# Fitting a minibinder to a DUF35 domain-containing protein

The binder covers a mixed surface on its target, a bacterial DUF35 domain-containing protein. Exposed strands offer nonpolar side chains and backbone hydrogen-bonding groups, while neighboring loops add aromatic and charged residues. The 90-residue minibinder meets this surface mainly through its first helix and its first and fifth strands.

Target sequence: MESKSVQAPFEVDQHITAHSNYFAGKMGSKFYIALRDSKEILGVRCKTCSKVLWPPRETCGRCFSLLTEDDLVKIGPGGSVVSFTRVHYSEPIHPDVDAPLVYAVIQLDGADSGMTHLIGGVDPDQIEIGMRVTPVFIENRNGNILDIVYFKPE

Starting binder sequence: GSFFDMDPEELLDMVEMLVEMILARHGGEFDMMIFELKNKDGSRLIIRIERDKKNKFYVEVFFSEDDEDEKLIMKAYYDGNYFSLYEFHH

Folding the sequences together gives this model.
């Protein structure tokens, strides 16, 4: 009965509902199979605007062209850090006793958009924009984005 | 230029991936997380994730060209399965 309002004091330009299953369907299946089985990261090339985008979806976010699994292309697996941060918690029951987590936007080689993932295997103080990174995969992959443990310096 | 020409769907995709990674790594073991992503031009994207209920989160995204001028650009809600976007500017 009670609905939670998420309205802000600002005027709303649009309202969109998006799905939390990041790549449902054929495109997502192919992406996760390639990641799991071949340690390959797929993006999608829009035939209309020529942008190579990640994540691979069935509609180009730039020009709204329909995209299919035939438009999938391999990107990366290396890339460059374009932005990064440390995670700031409000303290829960289990404080993180490891080194601070660093999340980054990584522009993978051959892509025109970025991928969000962890940076590890390096002193956080040495991370900088422009740093070259490469993914570290878990040995027993499950077909999800955490098959990449983190990206580390090349 | 901006490193990425982000439109609303691209920004939402980035936020969705971030939330999914956080949930996969940390579960529901936090009350609030704030991520500040810096671009090379000095601008910042601030993503605030606040727990409403188990596995349900409010998400707010702010953009700033300096420390004193943070502008709300997106509000969303994660209900455990889906994001609903309730506000977007530009």
């Amino acid at each position: 009965m009670e609905s939670k309002s998420v309205q802000a004091p600002f005027e709303v330009d649009q309202h969109i509902t998006a799905h939390s299953n990041y790549f449902a369907g054929k495109m997502g299946s192919k992406f996760y199979i390639a990641l799991r089985d071949s340690k390959e990261i797929l993006g999608v090339r829009c035939k209309t605007c020529s942008k190579v985008l990640w994540p691979p979806r069935e509609t180009c976010g730039r020009c709204f062209s329909l995209l299919t699994e035939d438009d999938l292309v391999k990107i990366g697996p290396g890339g460059s850090v374009v932005s990064f941060t440390r995670v700031h918690y409000s303290e829960p029951i289990h404080p993180d006793v490891d080194a601070p987590l660093v999340y980054a936007v990584i522009q993978l080689d051959g892509a025109d958009s970025g991928m969000t993932h962890l940076i590890g295997g390096v002193d956080p103080d040495q991370i900088e924009i422009g740093m070259r990174v490469t993914p570290v995969f878990i040995e027993n992959r499950n077909g999800n984005i955490l098959d990449i443990v983190y990206f580390k310096p090349e | 230029g901006s490193f990425f020409d982000m439109d609303p769907e691209e920004l939402l995709d980035m936020v969705e991936m971030l939330v999914e990674m956080i949930l996969a790594r940390h579960g529901g073991e936090f009350d609030m997380m704030i991520f500040e992503l810096k671009n090379k031009d000095g601008s910042r994207l601030i993503i605030r994730i606040e727990r409403d209920k188990k596995n349900k989160f409010y998400v707010e995204v702010f953009f700033s060209e300096d420390d004193e001028d943070e502008k709300l650009i997106m509000k969303a809600y994660y209900d455990g399965n889906y994001f609903s976007l309730y506000e977007f500017h530009h």

Every structure and effect described here is computed, and none is measured. Each mutant is built from and compared with the current lead, initially the starting design. Residues belong to the binder unless marked as the target's.

## 1. D7Q + E16Y + G28D

D7Q + E16Y + G28D is predicted to stabilize the complex and becomes the current lead. On the first helix, Y16 lies against target Y22, as the glutamate did, and pairing two aromatic rings may improve packing. In the loops, Q7 only grazes target R62 and position 28 still has no lasting contact. D13 also gains a hydrogen bond to target Y22. No mutation can be credited individually.

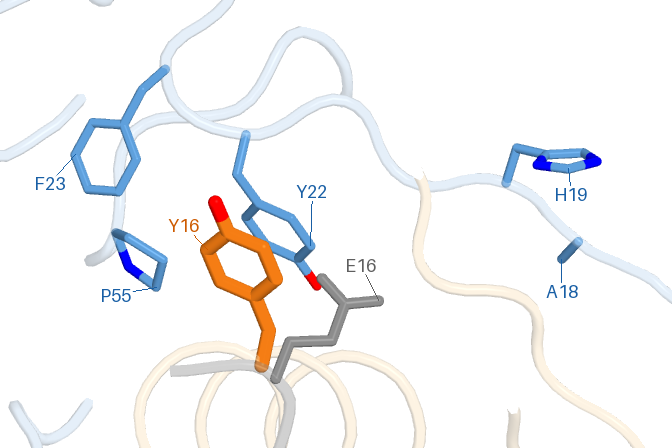
E16Y near target Y22 and F23, with the old side chain gray, the new one orange and target residues blue. Each close-up shows one of several predicted models, with close polar atoms joined by dashes; some don't hold up in repeat predictions, and the text doesn't count them.

## 2. A24G + F88W

A24G + F88W leaves predicted binding about the same and is not kept. Losing the methyl group at helix position 24 reduces contact with target L146, while W88 on the fifth strand newly reaches target I16. These changes may offset each other, or both may matter little.

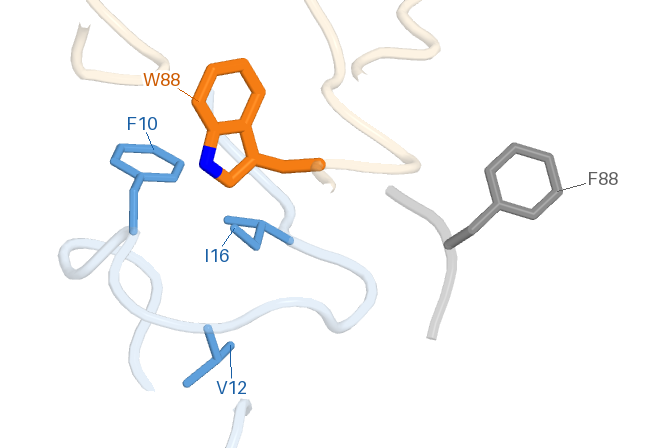
F88W near target F10, V12 and I16, with the old binder laid onto the new pose.

## 3. E20M + Y82K

E20M + Y82K is predicted to bind better and is carried forward. Neither residue at helix position 20 steadily touches the target. On the fifth strand, K82 keeps the tyrosine's contact with target H19 but loses target N21. These contacts do not explain the gain, which may be indirect: I22 now packs against target Y103, and H26 hydrogen-bonds to it.

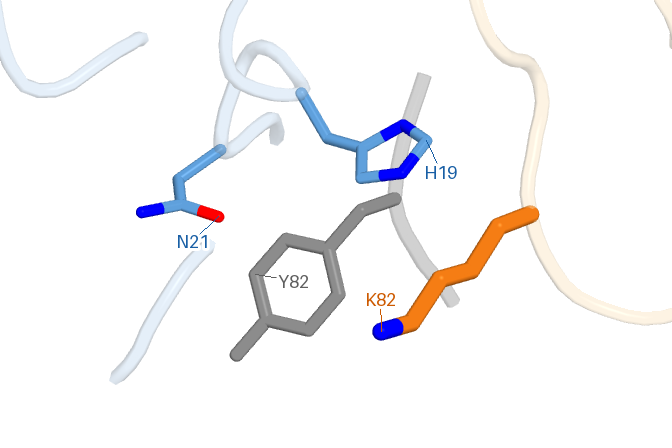
Y82K beside target H19 and N21.

## 4. S2F

S2F is predicted to stabilize the complex and joins the current lead. The serine in this N-terminal loop has no stable partner, whereas phenylalanine rests on target V82 and V105. The gain belongs to this one mutation, probably because the ring buries a hydrophobic patch.

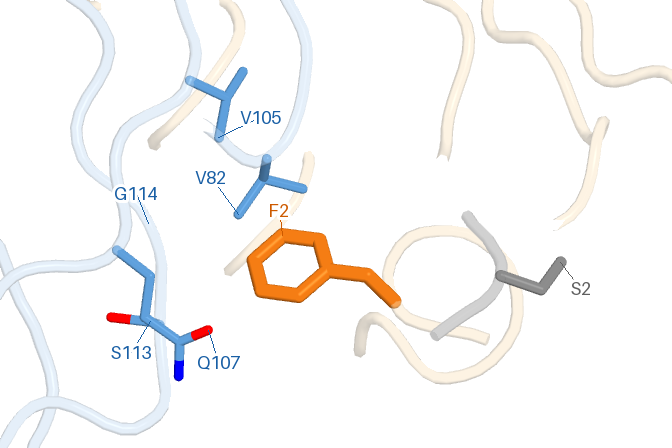
S2F beside target V82 and V105.

## 5. M14R + Y16D + K38M

M14R + Y16D + K38M is predicted to bind far worse and is dropped. On the helix, M14 packs against target V105, but arginine only brushes that area. D16 replaces ring packing on target Y22 with a hydrogen bond. On the first strand, position 38 trades a hydrogen bond to target S83 for backbone pairing with target F84, and the binder shifts. Placing charges at two packing positions is a plausible cause.

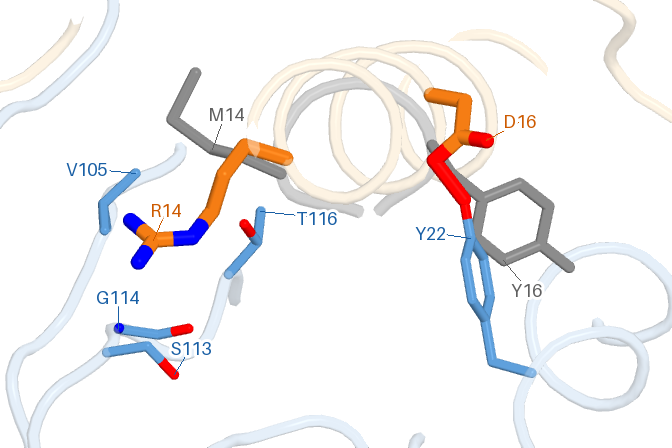
M14R and Y16D with target Y22, V105 and T116.

## 6. M21F + L37M + K82H

M21F + L37M + K82H is predicted to destabilize the complex, so the current lead stands. Helix residue F21 keeps methionine's partners and adds target I145. On the first strand, M37 loses target F84 and gains target V105, while position 82 stays marginal. The contacts give no clear cause, though a rigid ring may fit poorly at 21.

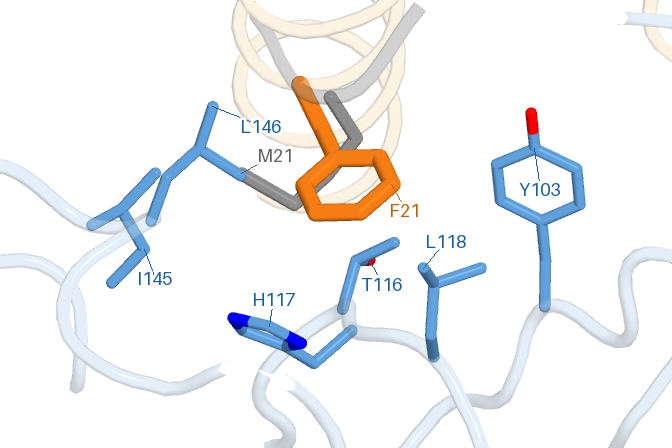
M21F among target Y103, H117, I145 and L146.

## 7. Y16N + D31K + M33L

Y16N + D31K + M33L is predicted to bind worse and is set aside. N16 gives up the packing against target Y22. On the first strand, K31 still touches target E91 but loses their backbone hydrogen bond, and position 33 moves from target S90 to Y89. The lost aromatic contact may matter, but the whole binder shifts, obscuring individual effects.

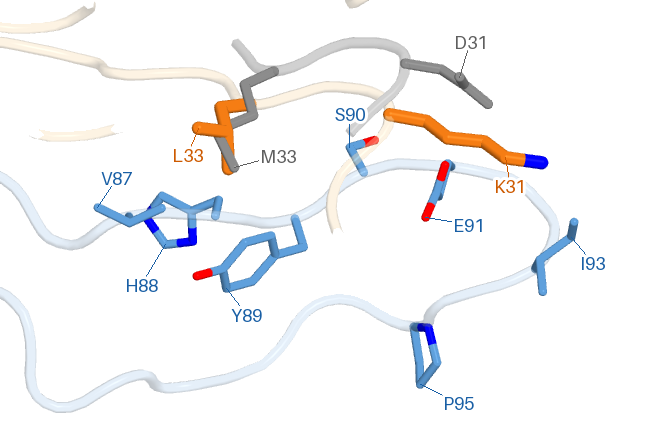
M33L and D31K along target Y89, S90 and E91.

## 8. D13V + F88L

D13V + F88L is predicted to destabilize the complex and is discarded. Helix residue D13 forms a salt bridge with target R57 and a hydrogen bond with target Y22. Valine packs in the same place but can make neither bond. That seems the likelier cost, since position 88 loses only a glancing contact with target Q14.

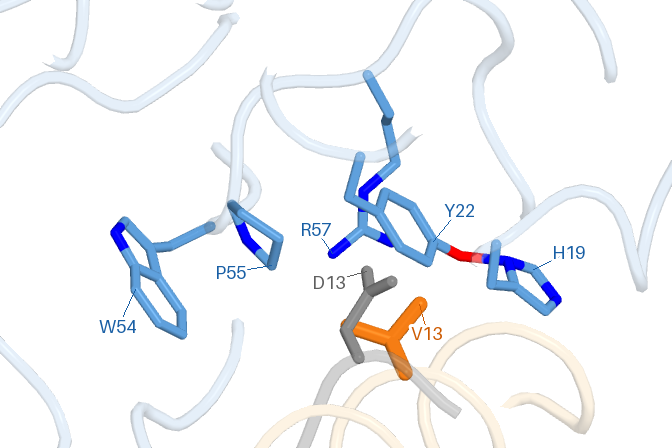
D13V near target Y22, P55 and R57.

## 9. F2V + L18T + R25K

With F2V + L18T + R25K, the design is predicted to bind worse, and the current lead stays. V2 touches target V82 but no longer target V105. On the helix, T18 hydrogen-bonds to target T116 but loses target Y103. K25 keeps arginine's packing without its hydrogen bond to the backbone of target V149. The pose shifts, and the smaller residues at 2 and 18 probably cover less nonpolar surface.

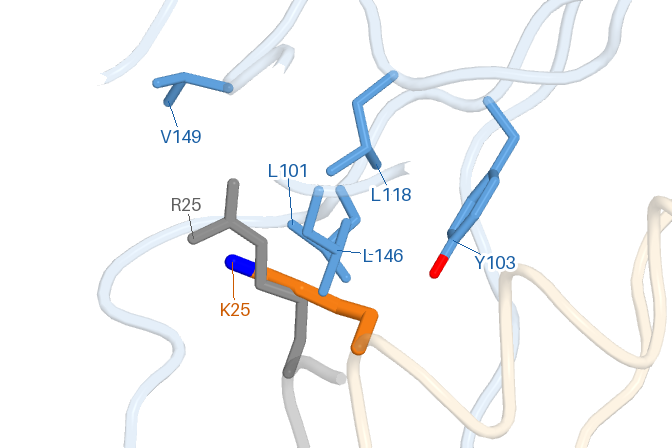
R25K near target L101, L118 and V149.

## 10. M21L + L37F

M21L + L37F is predicted to bind better and becomes the current lead. L21 retains target Y103 and H117, exchanging target L146 for T116 and L118. F37 keeps leucine's contacts with target S83, F84 and T85 and extends to target Y103, A104 and V105. Its ring plausibly fills space across these two strands, although either mutation could supply the gain.

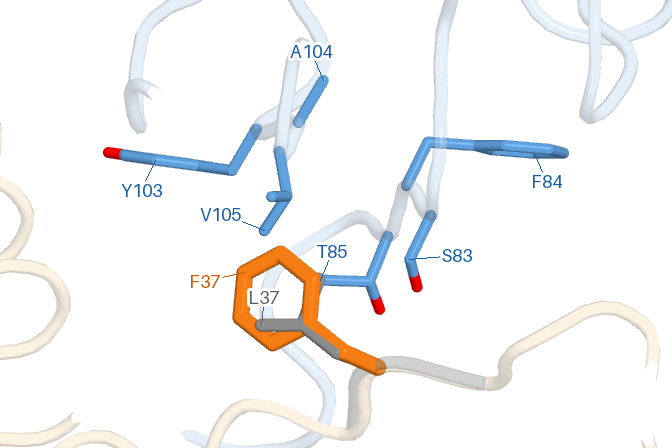
L37F with target S83 to T85 and Y103 to V105.

## 11. H26Y

H26Y makes little difference to predicted stability and is not retained. Both rings lie against target H94, suggesting that either serves at this helix position.

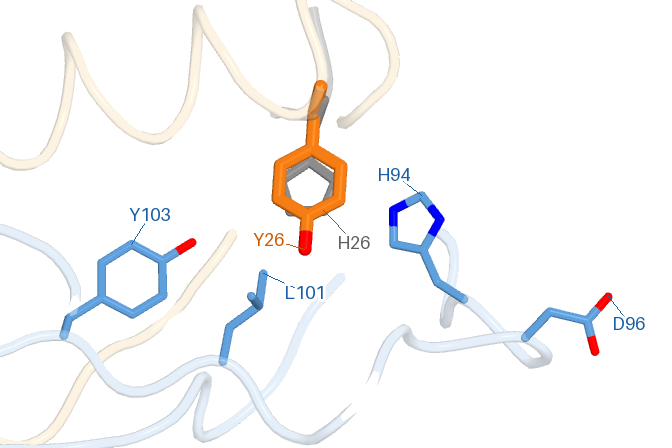
H26Y near target H94, D96 and Y103.

## 12. L18F + F83M + E87F

L18F + F83M + E87F is predicted to destabilize the complex and is dropped. Like leucine, F18 contacts target Y103 and T116, but neighboring M17 moves off target T116 and I145, and M14 loses target V105. The larger ring may disturb how the helix sits. Fifth-strand positions 83 and 87 make at most faint contacts, before or after.

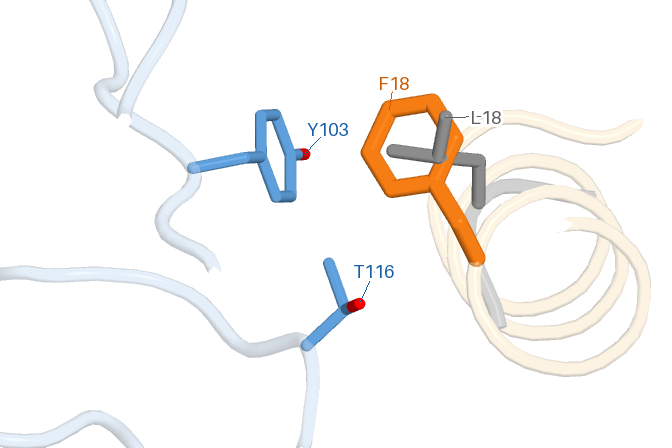
L18F beside target Y103 and T116.

## 13. D31K

D31K alone is predicted to bind about equally well, so D31 stays. Lysine preserves the backbone hydrogen bond to target E91 and also touches target P92. A backbone interaction can tolerate charge reversal, which suggests that the loss in mutant 7 involves its other mutations.

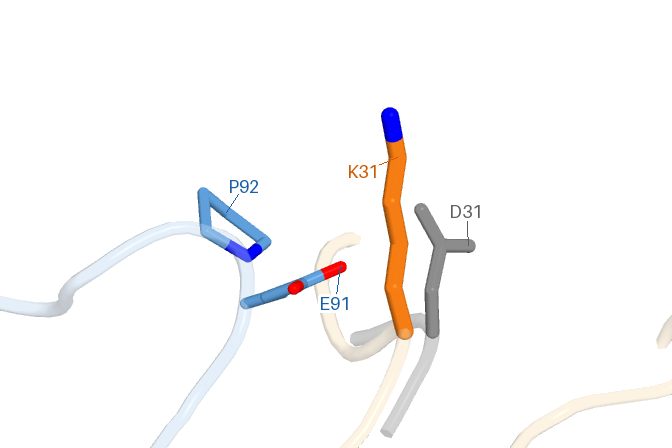
D31K beside target E91 and P92.

## 14. F4L + L85R

Predicted stability is essentially unchanged by F4L + L85R, and neither is kept. Loop position 4 has no steady partner in either form, and fifth-strand position 85 loses only a light touch on target H15. Both appear peripheral.

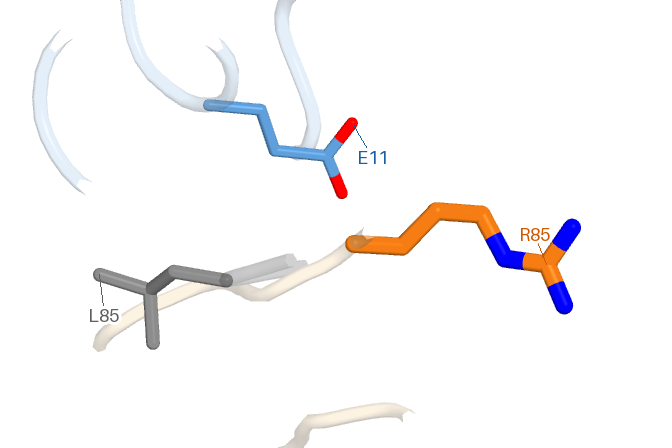
L85R with target E11, the old binder laid onto the new pose.

## 15. F2Y + L12E + R25E

F2Y + L12E + R25E is predicted to be roughly neutral, leaving the current lead in place. Y2 still covers target V82 and V105 and adds a hydrogen bond to the backbone of target G114. Helix position 12 loses a faint contact with target Y22. E25 gives up a salt bridge to target D96 and a hydrogen bond to target Y103, yet still lies on target L101 and L118. Packing may matter more than charge here, or Y2 may compensate.

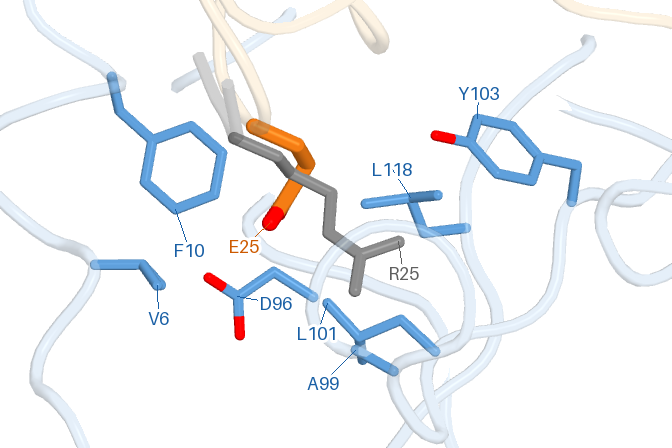
R25E among target D96, L101, Y103 and L118.

## 16. D13Q

D13Q is predicted to bind worse and is not adopted. Glutamine packs against target Y22, W54 and P55 but loses the salt bridge to target R57 and the hydrogen bond to target Y22. Together with D13V, this suggests that the site favors a carboxylate.

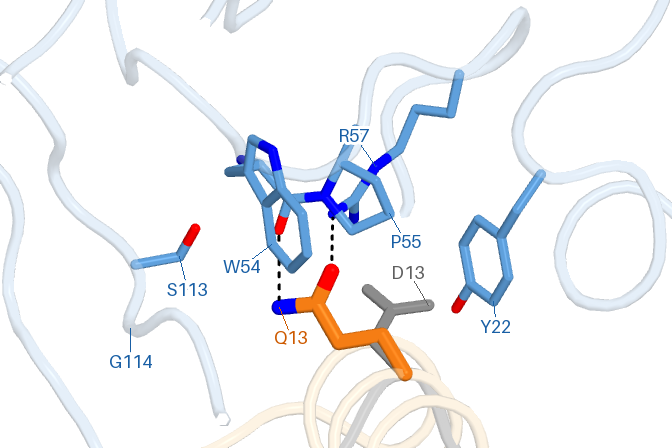
D13Q near target Y22, W54, P55 and R57.

## The resulting design

Mutant 10 is the best overall and is predicted to bind far better than the start. It carries S2F + D7Q + E16Y + E20M + M21L + G28D + L37F + Y82K.

Final binder sequence: GFFFDMQPEELLDMVYMLVMLILARHGDEFDMMIFEFKNKDGSRLIIRIERDKKNKFYVEVFFSEDDEDEKLIMKAYYDGNKFSLYEFHH

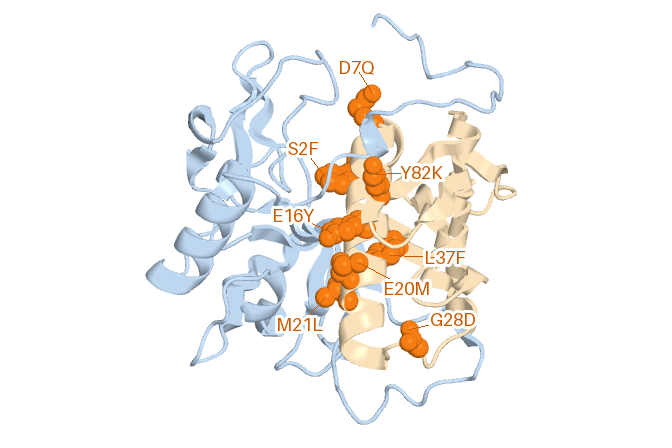
The final complex, with the target pale blue, the binder pale orange and side chains that differ from the start as orange spheres.

## What this target wants from a binder

The predictions favor a nonpolar helix face, with M14, M17, L18 and L21 covering the area around target Y103, V105 and T116. Beside it, the first strand pairs with the backbone of target H88, Y89 and E91. An aromatic residue at position 2, over target V82 and V105, has direct support, as does aspartate at 13, facing target R57 and Y22. Y16 and the L21 and F37 pair are also favored, though only tested in combinations.

The predictions argue against removing the carboxylate at 13. Less certainly, they disfavor arginine at 14, small polar residues at 16, smaller side chains at 2 and 18, and phenylalanine at 18 or 21. Positions 4, 26, 31 and 85 appear to tolerate the substitutions tried, without a predicted gain.